# Refining a nanobody against a helix-turn-helix DNA binding domain protein

The target is a helix-turn-helix DNA binding domain protein: MTPRAGDLVKVRDPFDRRRRIVARVDRVVRSQTAANVRDVLVLEGIDGTFGMRDVVEILGEPTHEETPAAFEALRVLWTASARQVAEHLNISISAARRQLKTLEGRGVVTSRRVTGYSDWGRMTTITEYMLTPAYAKAEVLETIPQMIDELGPYEARRAAMQYGITHEEYLTAKESKRWEDR

The starting nanobody, numbered sequentially along its chain: EVQLVESGGGLVQPGGSLRLSCAASGRISFFRSTGWYRQAPGKGRELVAGISSDGSDTGYADSVKGRFTISRDNAKNTLYLQMNSLRPEDTAVYYCAFSIRSVFSVNEEDYNYWGQGTLVTVSS

The two are predicted to dock like this:
């Protein structure tokens, strides 16, 4: 398991071994002491360094060959039920659910339960899937100026928070003027 | 800033029909689902019908299923609610609501943008 700069990793919290931290690798550096030379990780937004033994999993960006099609469906849909993914991909609901569960197990997808309507028109609890914020955040951050223009500043901030964007990140993106403007 | 404008409300006798419209001023590129809510006097808002942005997924509250039909015209960025066989208990202010989420829900906190409402009164 050899993480690289830009990888999304799950690491053990050095202050609570039962906790896990998910963060993007900023860089891999060679750490030298009198007794030891080893590679350590510097993680974006996390103080300190992490040893390679602290890495539980490399979450990484999936390749097309390794990515269930549900990942690309969620990039387009932003959020979706298994039914919506199945319809987008023209596959069975059970096949879509299996792909979504695979992605969720990898930490690429997260989900929540919502009360909504089933495909049979009955009110029921539905699982809503979305890309984990680390995978979705870059796209949403780039759109914040357009969100403000279309929704107004209060609703744009509220919408951005639904994708895990912090207040600090929102303020930075608000001032950037860079969004998918052609 | 985008404005949502509902229209089509009014006074109608039981058994009658109305068609509500909700037009966005401009295009809202971020909404993935839309729906109609209603609020009777002294009550909370309740979801009446929802539709996904591509129109492929719709849902209705049991109280209106078979009587109301939700639809949308993406070229006009307009949401419609056809209400047939109206009953006095359908009397309410009707609101359109837009969400950046593809799954429409009964939780009004999941909706990012709301119209001002149009009154429907069903009375003999």

All structures and binding outcomes here are computed predictions, not measurements.

## CDR3 and its partner loops

Trial 1 makes S105A and Y113T in the binder's CDR3. S105 grazes target V114, T115 and G116, while Y113 rests against target L151. What do these edits do to predicted affinity?

Result: They lower it sharply relative to the starting design. No reliable pose emerges, so contacts cannot explain the loss.

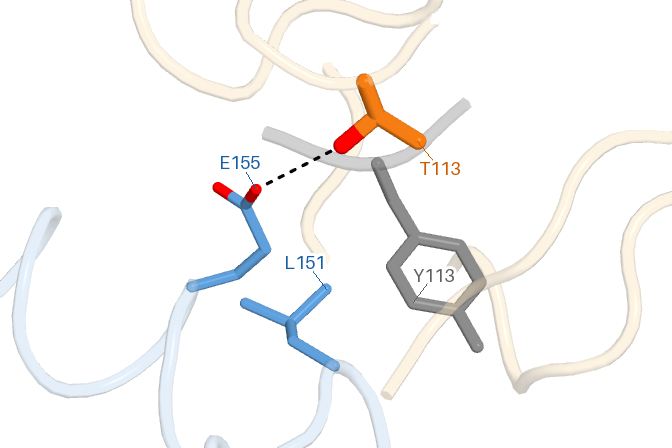
Y113T beside target L151 and E155, with the old side chain gray, the new one orange and target residues blue. Throughout, dashed lines are the polar contacts of just the one model drawn; a bond that most other predictions lack is treated as absent in the text.

Trial 2 pairs S52N in CDR2 with Y113Q. S52 has no stable target contact, and Y113 lies against target L151. How is this variant predicted to fare against the starting design?

Result: It fares better, and both edits are kept. N52 also lacks a stable contact, and Q113 only brushes target E150 and L151. An aromatic ring seems unnecessary here, though the contacts leave the gain unexplained.

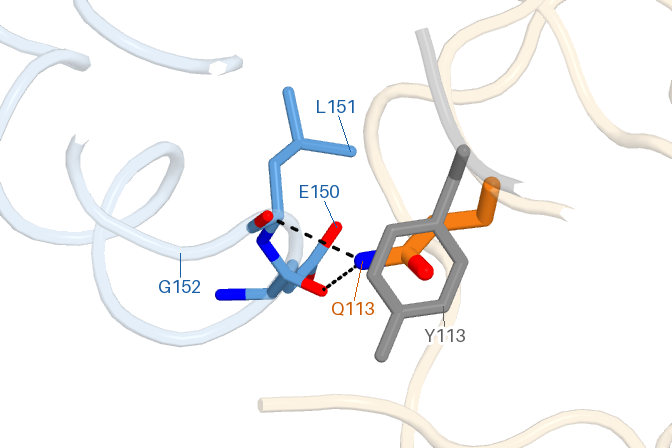
Y113Q beside target E150, L151 and G152.

Trial 3 makes R32P in CDR1 and R101I in CDR3. R32 hydrogen-bonds to the backbone of target V76 and leans on target L77 and W78. R101 forms a salt bridge with target E128 and touches target R112 and Q162. Is the variant predicted to bind less well than the best design so far?

Result: Yes, far less well, with no dependable pose. Neither new side chain can donate hydrogen bonds, and proline may also distort CDR1.

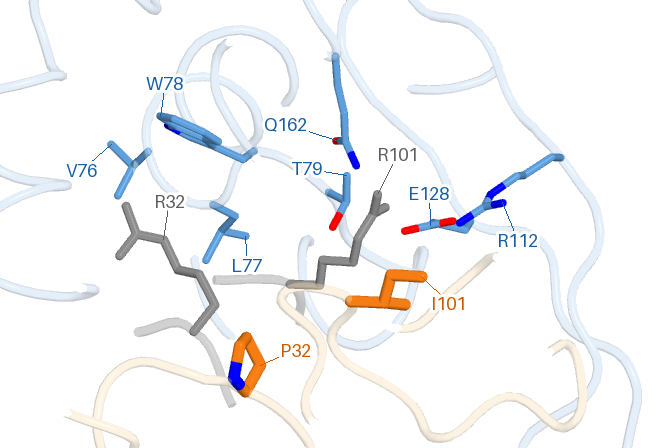
R101I and R32P near target V76, L77, W78, R112, E128 and Q162.

Trial 4 makes S102G and D110R in CDR3. The S102 hydroxyl bonds to the backbone of target L77 and T79, and D110 forms a salt bridge with target R112. Do these edits make a weaker predicted binder?

Result: A stronger one, in fact, and both carry forward. G102 retains backbone hydrogen bonds to target T79 and Q84 and adds one to the T79 backbone. R110, although near the positive target R112, lies against target V114 and pairs with target E128. Glycine may let the loop settle closer, or the new salt bridge may help.

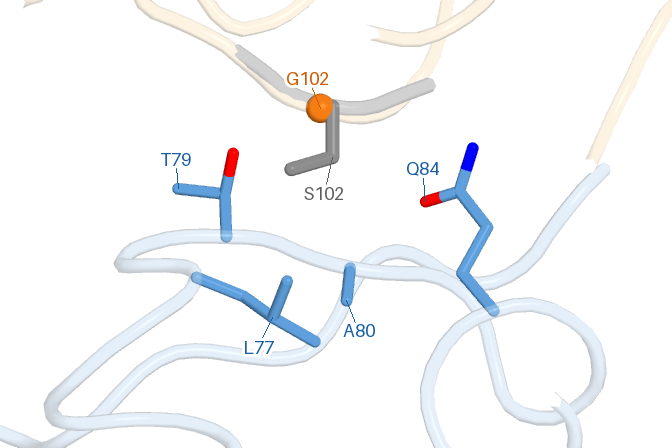
S102G beside target L77, T79, A80 and Q84.

Trial 5 makes I100L and R101T in CDR3. I100 nestles against target L151 and A159, while R101 pairs with target E128 and hydrogen-bonds to target Q162. Is the variant expected to hold on as well as the best design so far?

Result: No, much less well. L100 keeps the same partners, but T101 only skims target T79 and E128. Threonine's short reach is the likelier cause, though the edits are not separated.

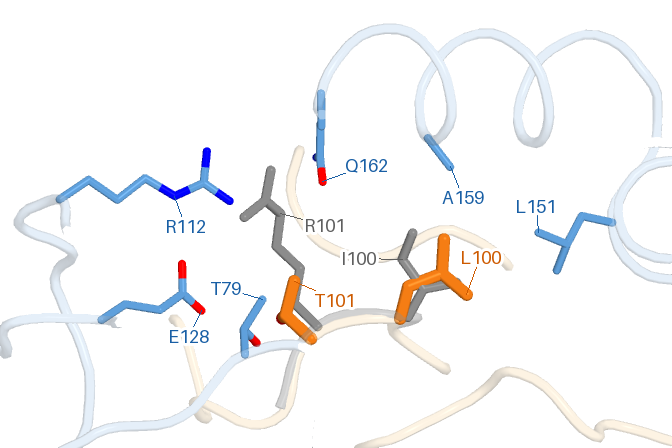
R101T and I100L near target R112, E128, L151, A159 and Q162.

## Polar contacts across the three loops

Trial 6 makes S29Q in CDR1 together with R110K. S29 hydrogen-bonds to target Q146 and E150, and R110 engages target V114 and E128. What happens to predicted affinity?

Result: It falls steeply below that of the best design so far, leaving no trustworthy pose. Lysine keeps the charge but may miss arginine's broad, flat bonding group; the longer glutamine could also contribute.

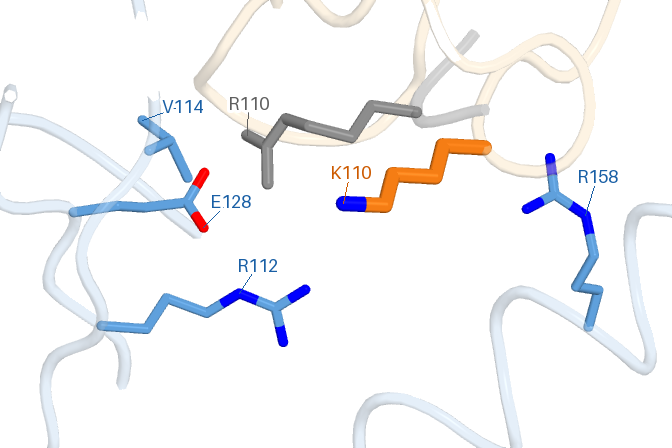
R110K laid onto the earlier design's pose, near target R112, V114, E128 and R158.

Trial 7 makes E109Y and N112D in CDR3. The E109 backbone bonds to target R158, and N112 hydrogen-bonds to target E155. How does the modelled variant compare with the best design so far?

Result: It fares far worse and cannot be placed reliably. Aspartate would put a negative charge beside target E155, so repulsion is plausible, although the bulky tyrosine may share responsibility.

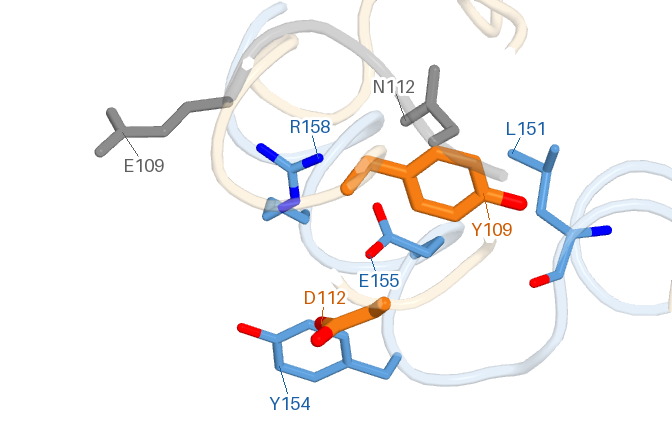
N112D and E109Y laid onto the earlier design's pose, near target L151, Y154, E155 and R158.

Trial 8 makes D57S in CDR2 along with G102A. D57 hydrogen-bonds to target Q84, and the G102 backbone bonds to target T79 and Q84. Is predicted binding poorer than in the best design so far?

Result: Yes, it is poorer. S57 still touches target Q84 but bonds to target E87 instead. A102 loses the backbone-to-backbone bond with target T79, and binder R32 loses a bond to target L77. Even a methyl group may shift the loop, though D57S could equally matter.

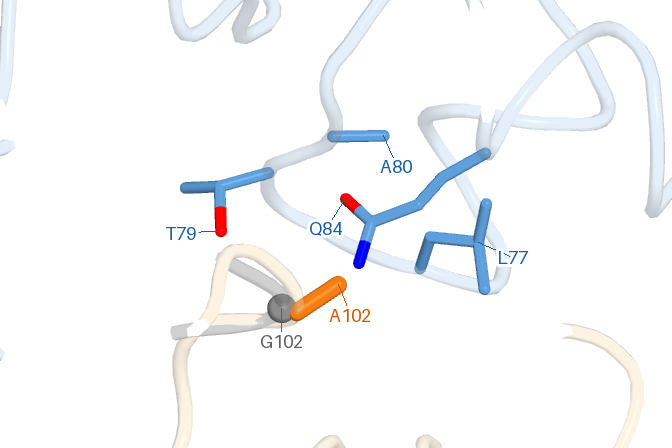
G102A beside target L77, T79, A80 and Q84.

Trial 9 combines I28N in CDR1 with N112M. I28 scarcely reaches target E150, whereas N112 hydrogen-bonds to target E155. Does this pair weaken predicted binding?

Result: Yes, greatly, compared with the best design so far, and the pose is uncertain. Methionine cannot donate asparagine's hydrogen bond, which may matter, but I28N could also unsettle CDR1.

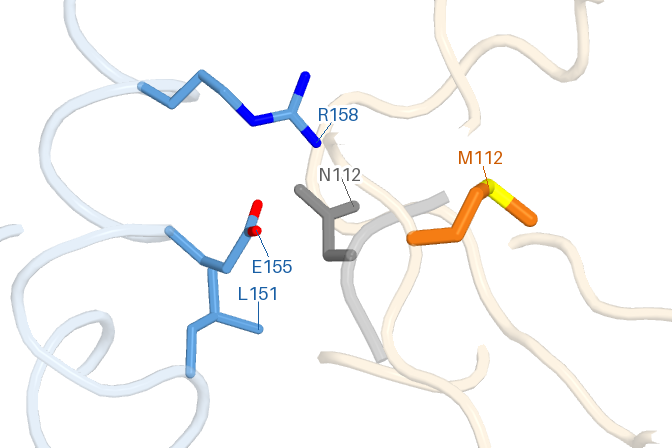
N112M laid onto the earlier design's pose, near target L151, E155 and R158.

## CDR3 around target E128

Trial 10 makes R101N and R110P. Both arginines form salt bridges with target E128; R101 also bonds to target Q162, and R110 touches target V114. Is the variant predicted to hold on as well as the best design so far?

Result: No, far less well, and no convincing pose is found. Removing both positive partners of target E128 may be costly, and proline could bend CDR3 out of shape.

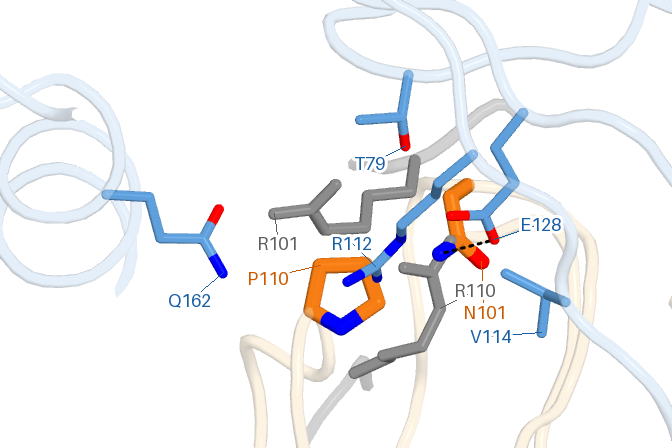
R101N and R110P near target R112, V114, E128 and Q162.

Trial 11 makes G102N and V103N. G102 bonds through its backbone to target T79 and Q84, while V103 sits among target A80, S81, V114, I126 and E128. What do the asparagines do to predicted affinity?

Result: They take it far below that of the best design so far. N102 bonds to the backbone of target L77 and T79. N103 bonds to target Q84 and E128 but packs only against target I126. The new hydrogen bonds apparently cannot replace a snug, partly nonpolar fit.

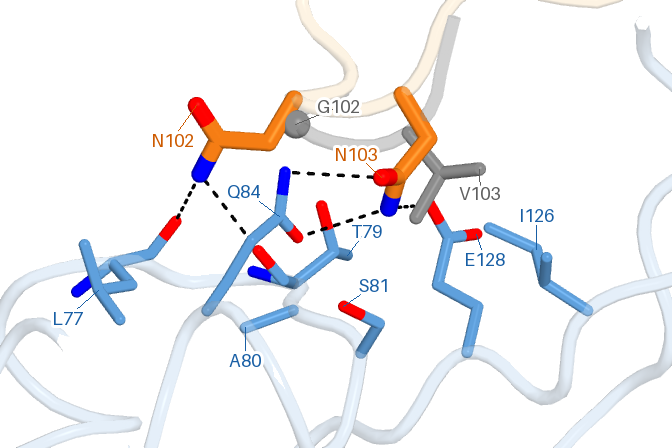
V103N and G102N near target T79, A80, S81, Q84, I126 and E128.

Trial 12 makes R101H and N107D in CDR3. R101 engages target E128 and Q162 but sits near the like-charged target R112. N107 has no lasting target contact. How is the variant predicted to fare beside the best design so far?

Result: It fares better, and both edits are kept. H101 gives up the salt bridge but hydrogen-bonds to target R112 and Q162, while D107 finds no stable partner. Mostly neutral histidine may relieve repulsion while still reaching target Q162, though an indirect effect of N107D remains possible.

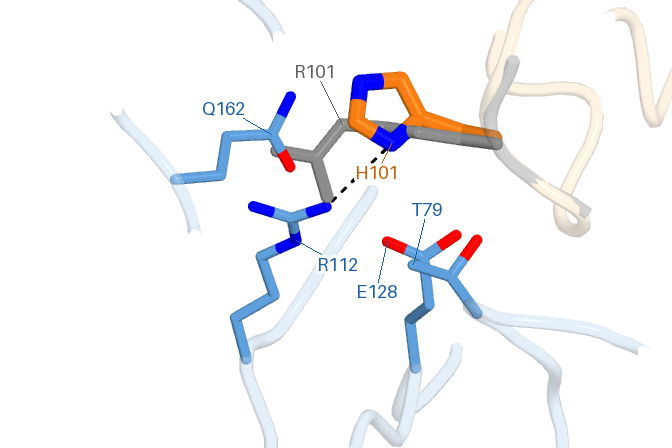
R101H beside target T79, R112, E128 and Q162.

## CDR2 and the surrounding interface

Trial 13 makes T34S in CDR1 and G59K in CDR2. Neither original residue touches the target consistently. Is the variant expected to bind less well than the best design so far?

Result: No, about as well, and the edits are not kept. K59 lies along target Y117, S118 and D119, forming a salt bridge with the last. Its closeness to the positive target R83 may cancel that benefit.

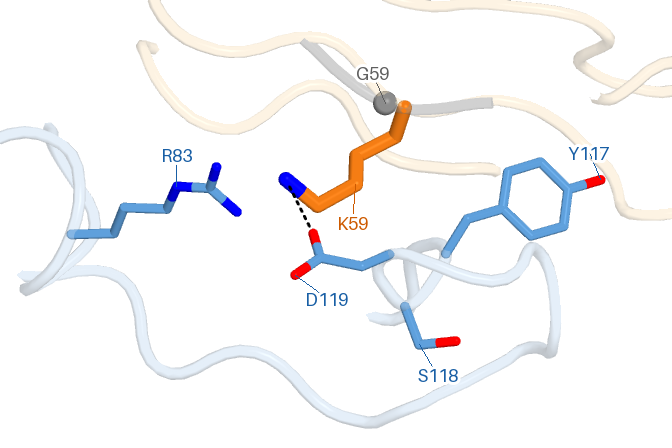
G59K beside target R83, Y117, S118 and D119.

Trial 14 makes R32M and D57L. R32 bonds to the backbone of target L77 and rests on target W78, and D57 bonds to target Q84. Is this a weaker predicted binder than the best design so far?

Result: Yes, a weaker one. M32 merely grazes target V76, L77 and W78, while L57 leans against target R83 and Q84. Both lose a hydrogen bond, suggesting that nonpolar contact is a poor substitute at one or both sites.

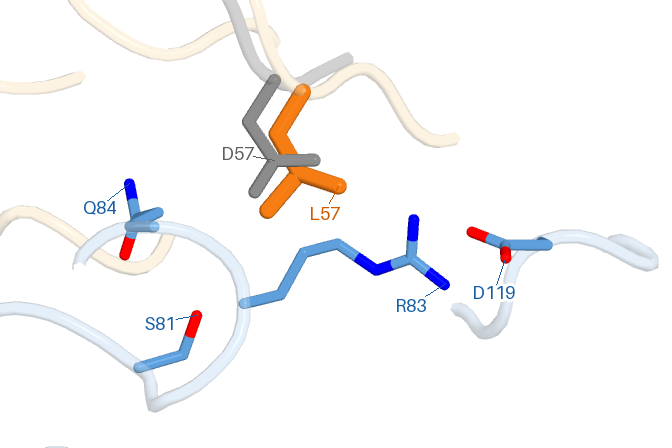
D57L beside target S81, R83, Q84 and D119.

Trial 15 makes D57S and G102S. D57 bonds to target Q84, and G102 to target T79 and Q84. Does the modelled variant hold on as well as the best design so far?

Result: No, less well. S57 has no stable contact. S102 bonds through its hydroxyl to target L77 and T79 but loses the backbone-to-backbone link, and binder H101 loses its bond to target R112. This fits a preference for glycine, but D57S, shared with trial 8, could explain both losses.

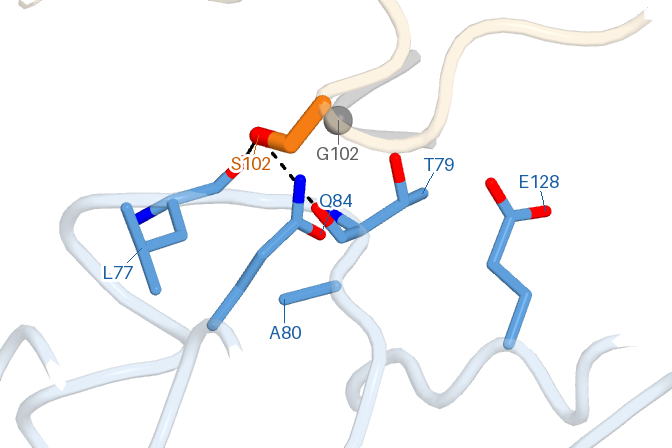
G102S beside target L77, T79, A80, Q84 and E128.

Trial 16 makes S56Y in CDR2 and S105Q in CDR3. S56 touches target E87, and S105 now bonds to the backbone of target T115. What is the effect on predicted affinity?

Result: It drops sharply from the best design so far. Y56 still touches target E87, while Q105 abandons target T115 to touch target V114 and bond to target E128. Binder framework residue D62 loses its hold on target G121, so the added bulk may shift the nanobody.

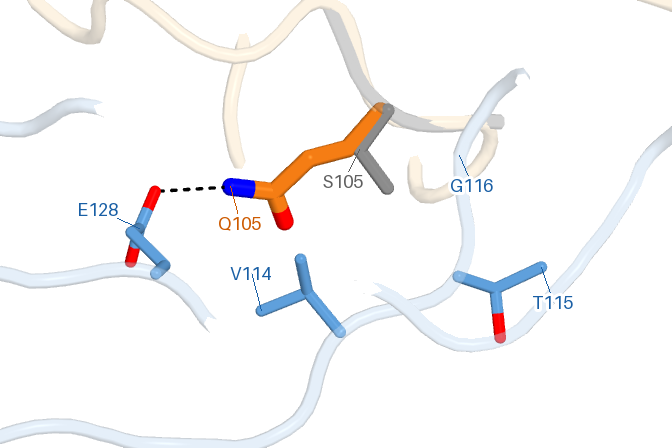
S105Q beside target V114, T115, G116 and E128.

Trial 17 makes S56R and Q113W. S56 rests against target E87, and Q113 now bonds to the backbone of target L151. How does the prediction compare with the best design so far?

Result: It is worse. R56 adds a bond to the backbone of target E87, while W113 packs against target L151 without bonding to it. Binder F30 also loses a bond to target E150. Either large side chain may disturb neighbouring contacts.

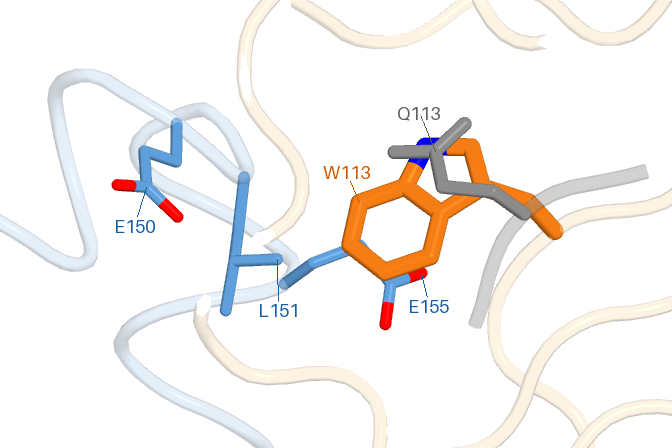
Q113W beside target E150, L151 and E155.

Trial 18 makes S29K and S56G. S29 hydrogen-bonds to target Q146 and E150, and S56 touches target E87. Is the variant predicted to bind less well than the best design so far?

Result: No, about equally, and the edits are not kept. K29 retains only its backbone bond to target E150, and G56 hardly reaches target E87. Neither serine side chain appears essential.

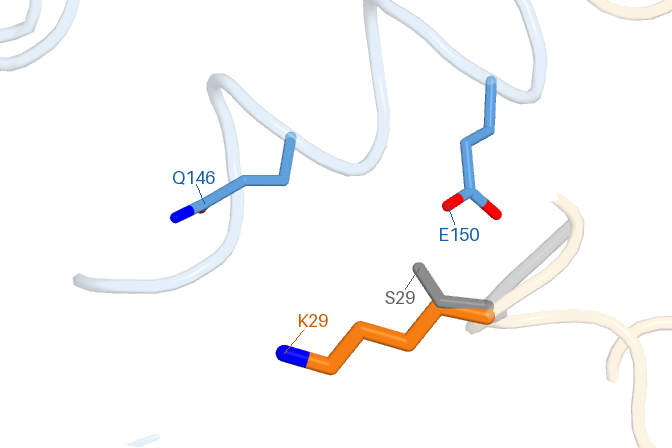
S29K beside target Q146 and E150.

## The whole interface

The overall best design comes from trial 12. It carries S52N, R101H, S102G, N107D, D110R and Y113Q, and is predicted to bind far better than the start, in a confidently modelled pose.

Its sequence: EVQLVESGGGLVQPGGSLRLSCAASGRISFFRSTGWYRQAPGKGRELVAGINSDGSDTGYADSVKGRFTISRDNAKNTLYLQMNSLRPEDTAVYYCAFSIHGVFSVDEERYNQWGQGTLVTVSS

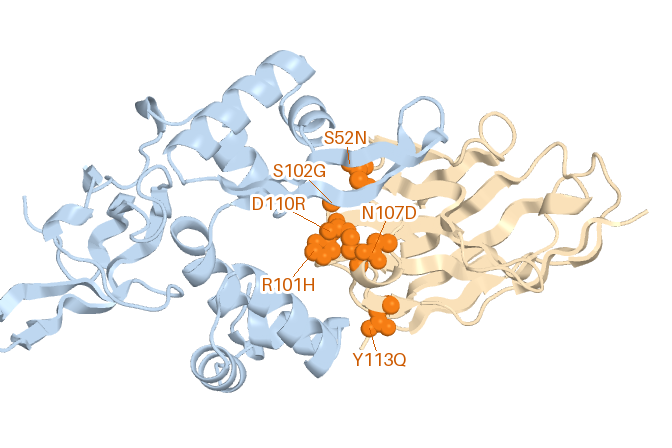
The final complex, with the target pale blue, the binder pale orange and side chains that differ from the start as orange spheres.

Because edits come in pairs, preferences at single positions are inferences. In the binder's CDR3, the predictions favor histidine at 101 to reach target R112 and Q162, glycine at 102 against target T79, and nonpolar valine at 103 near target V114 and I126. They also favor small, polar serine at 105 for target T115, arginine at 110 for target E128, and neutral amides at 112 and 113 for target E155 and the backbone of target L151.

Elsewhere they favor keeping binder R32 against target L77 and W78, and binder D57 bonded to target Q84. Binder F30 and I100 supply nonpolar packing, as do framework L47 and A61 against target Y117, although of these only I100 is ever edited.

The predictions argue against proline at binder positions 32 and 110, short side chains at 101, extra bulk at 56, 102 and 105, a polar amide at 103, and a negative charge facing target E155. They favor a close fit that preserves backbone hydrogen bonds over simply adding contacts.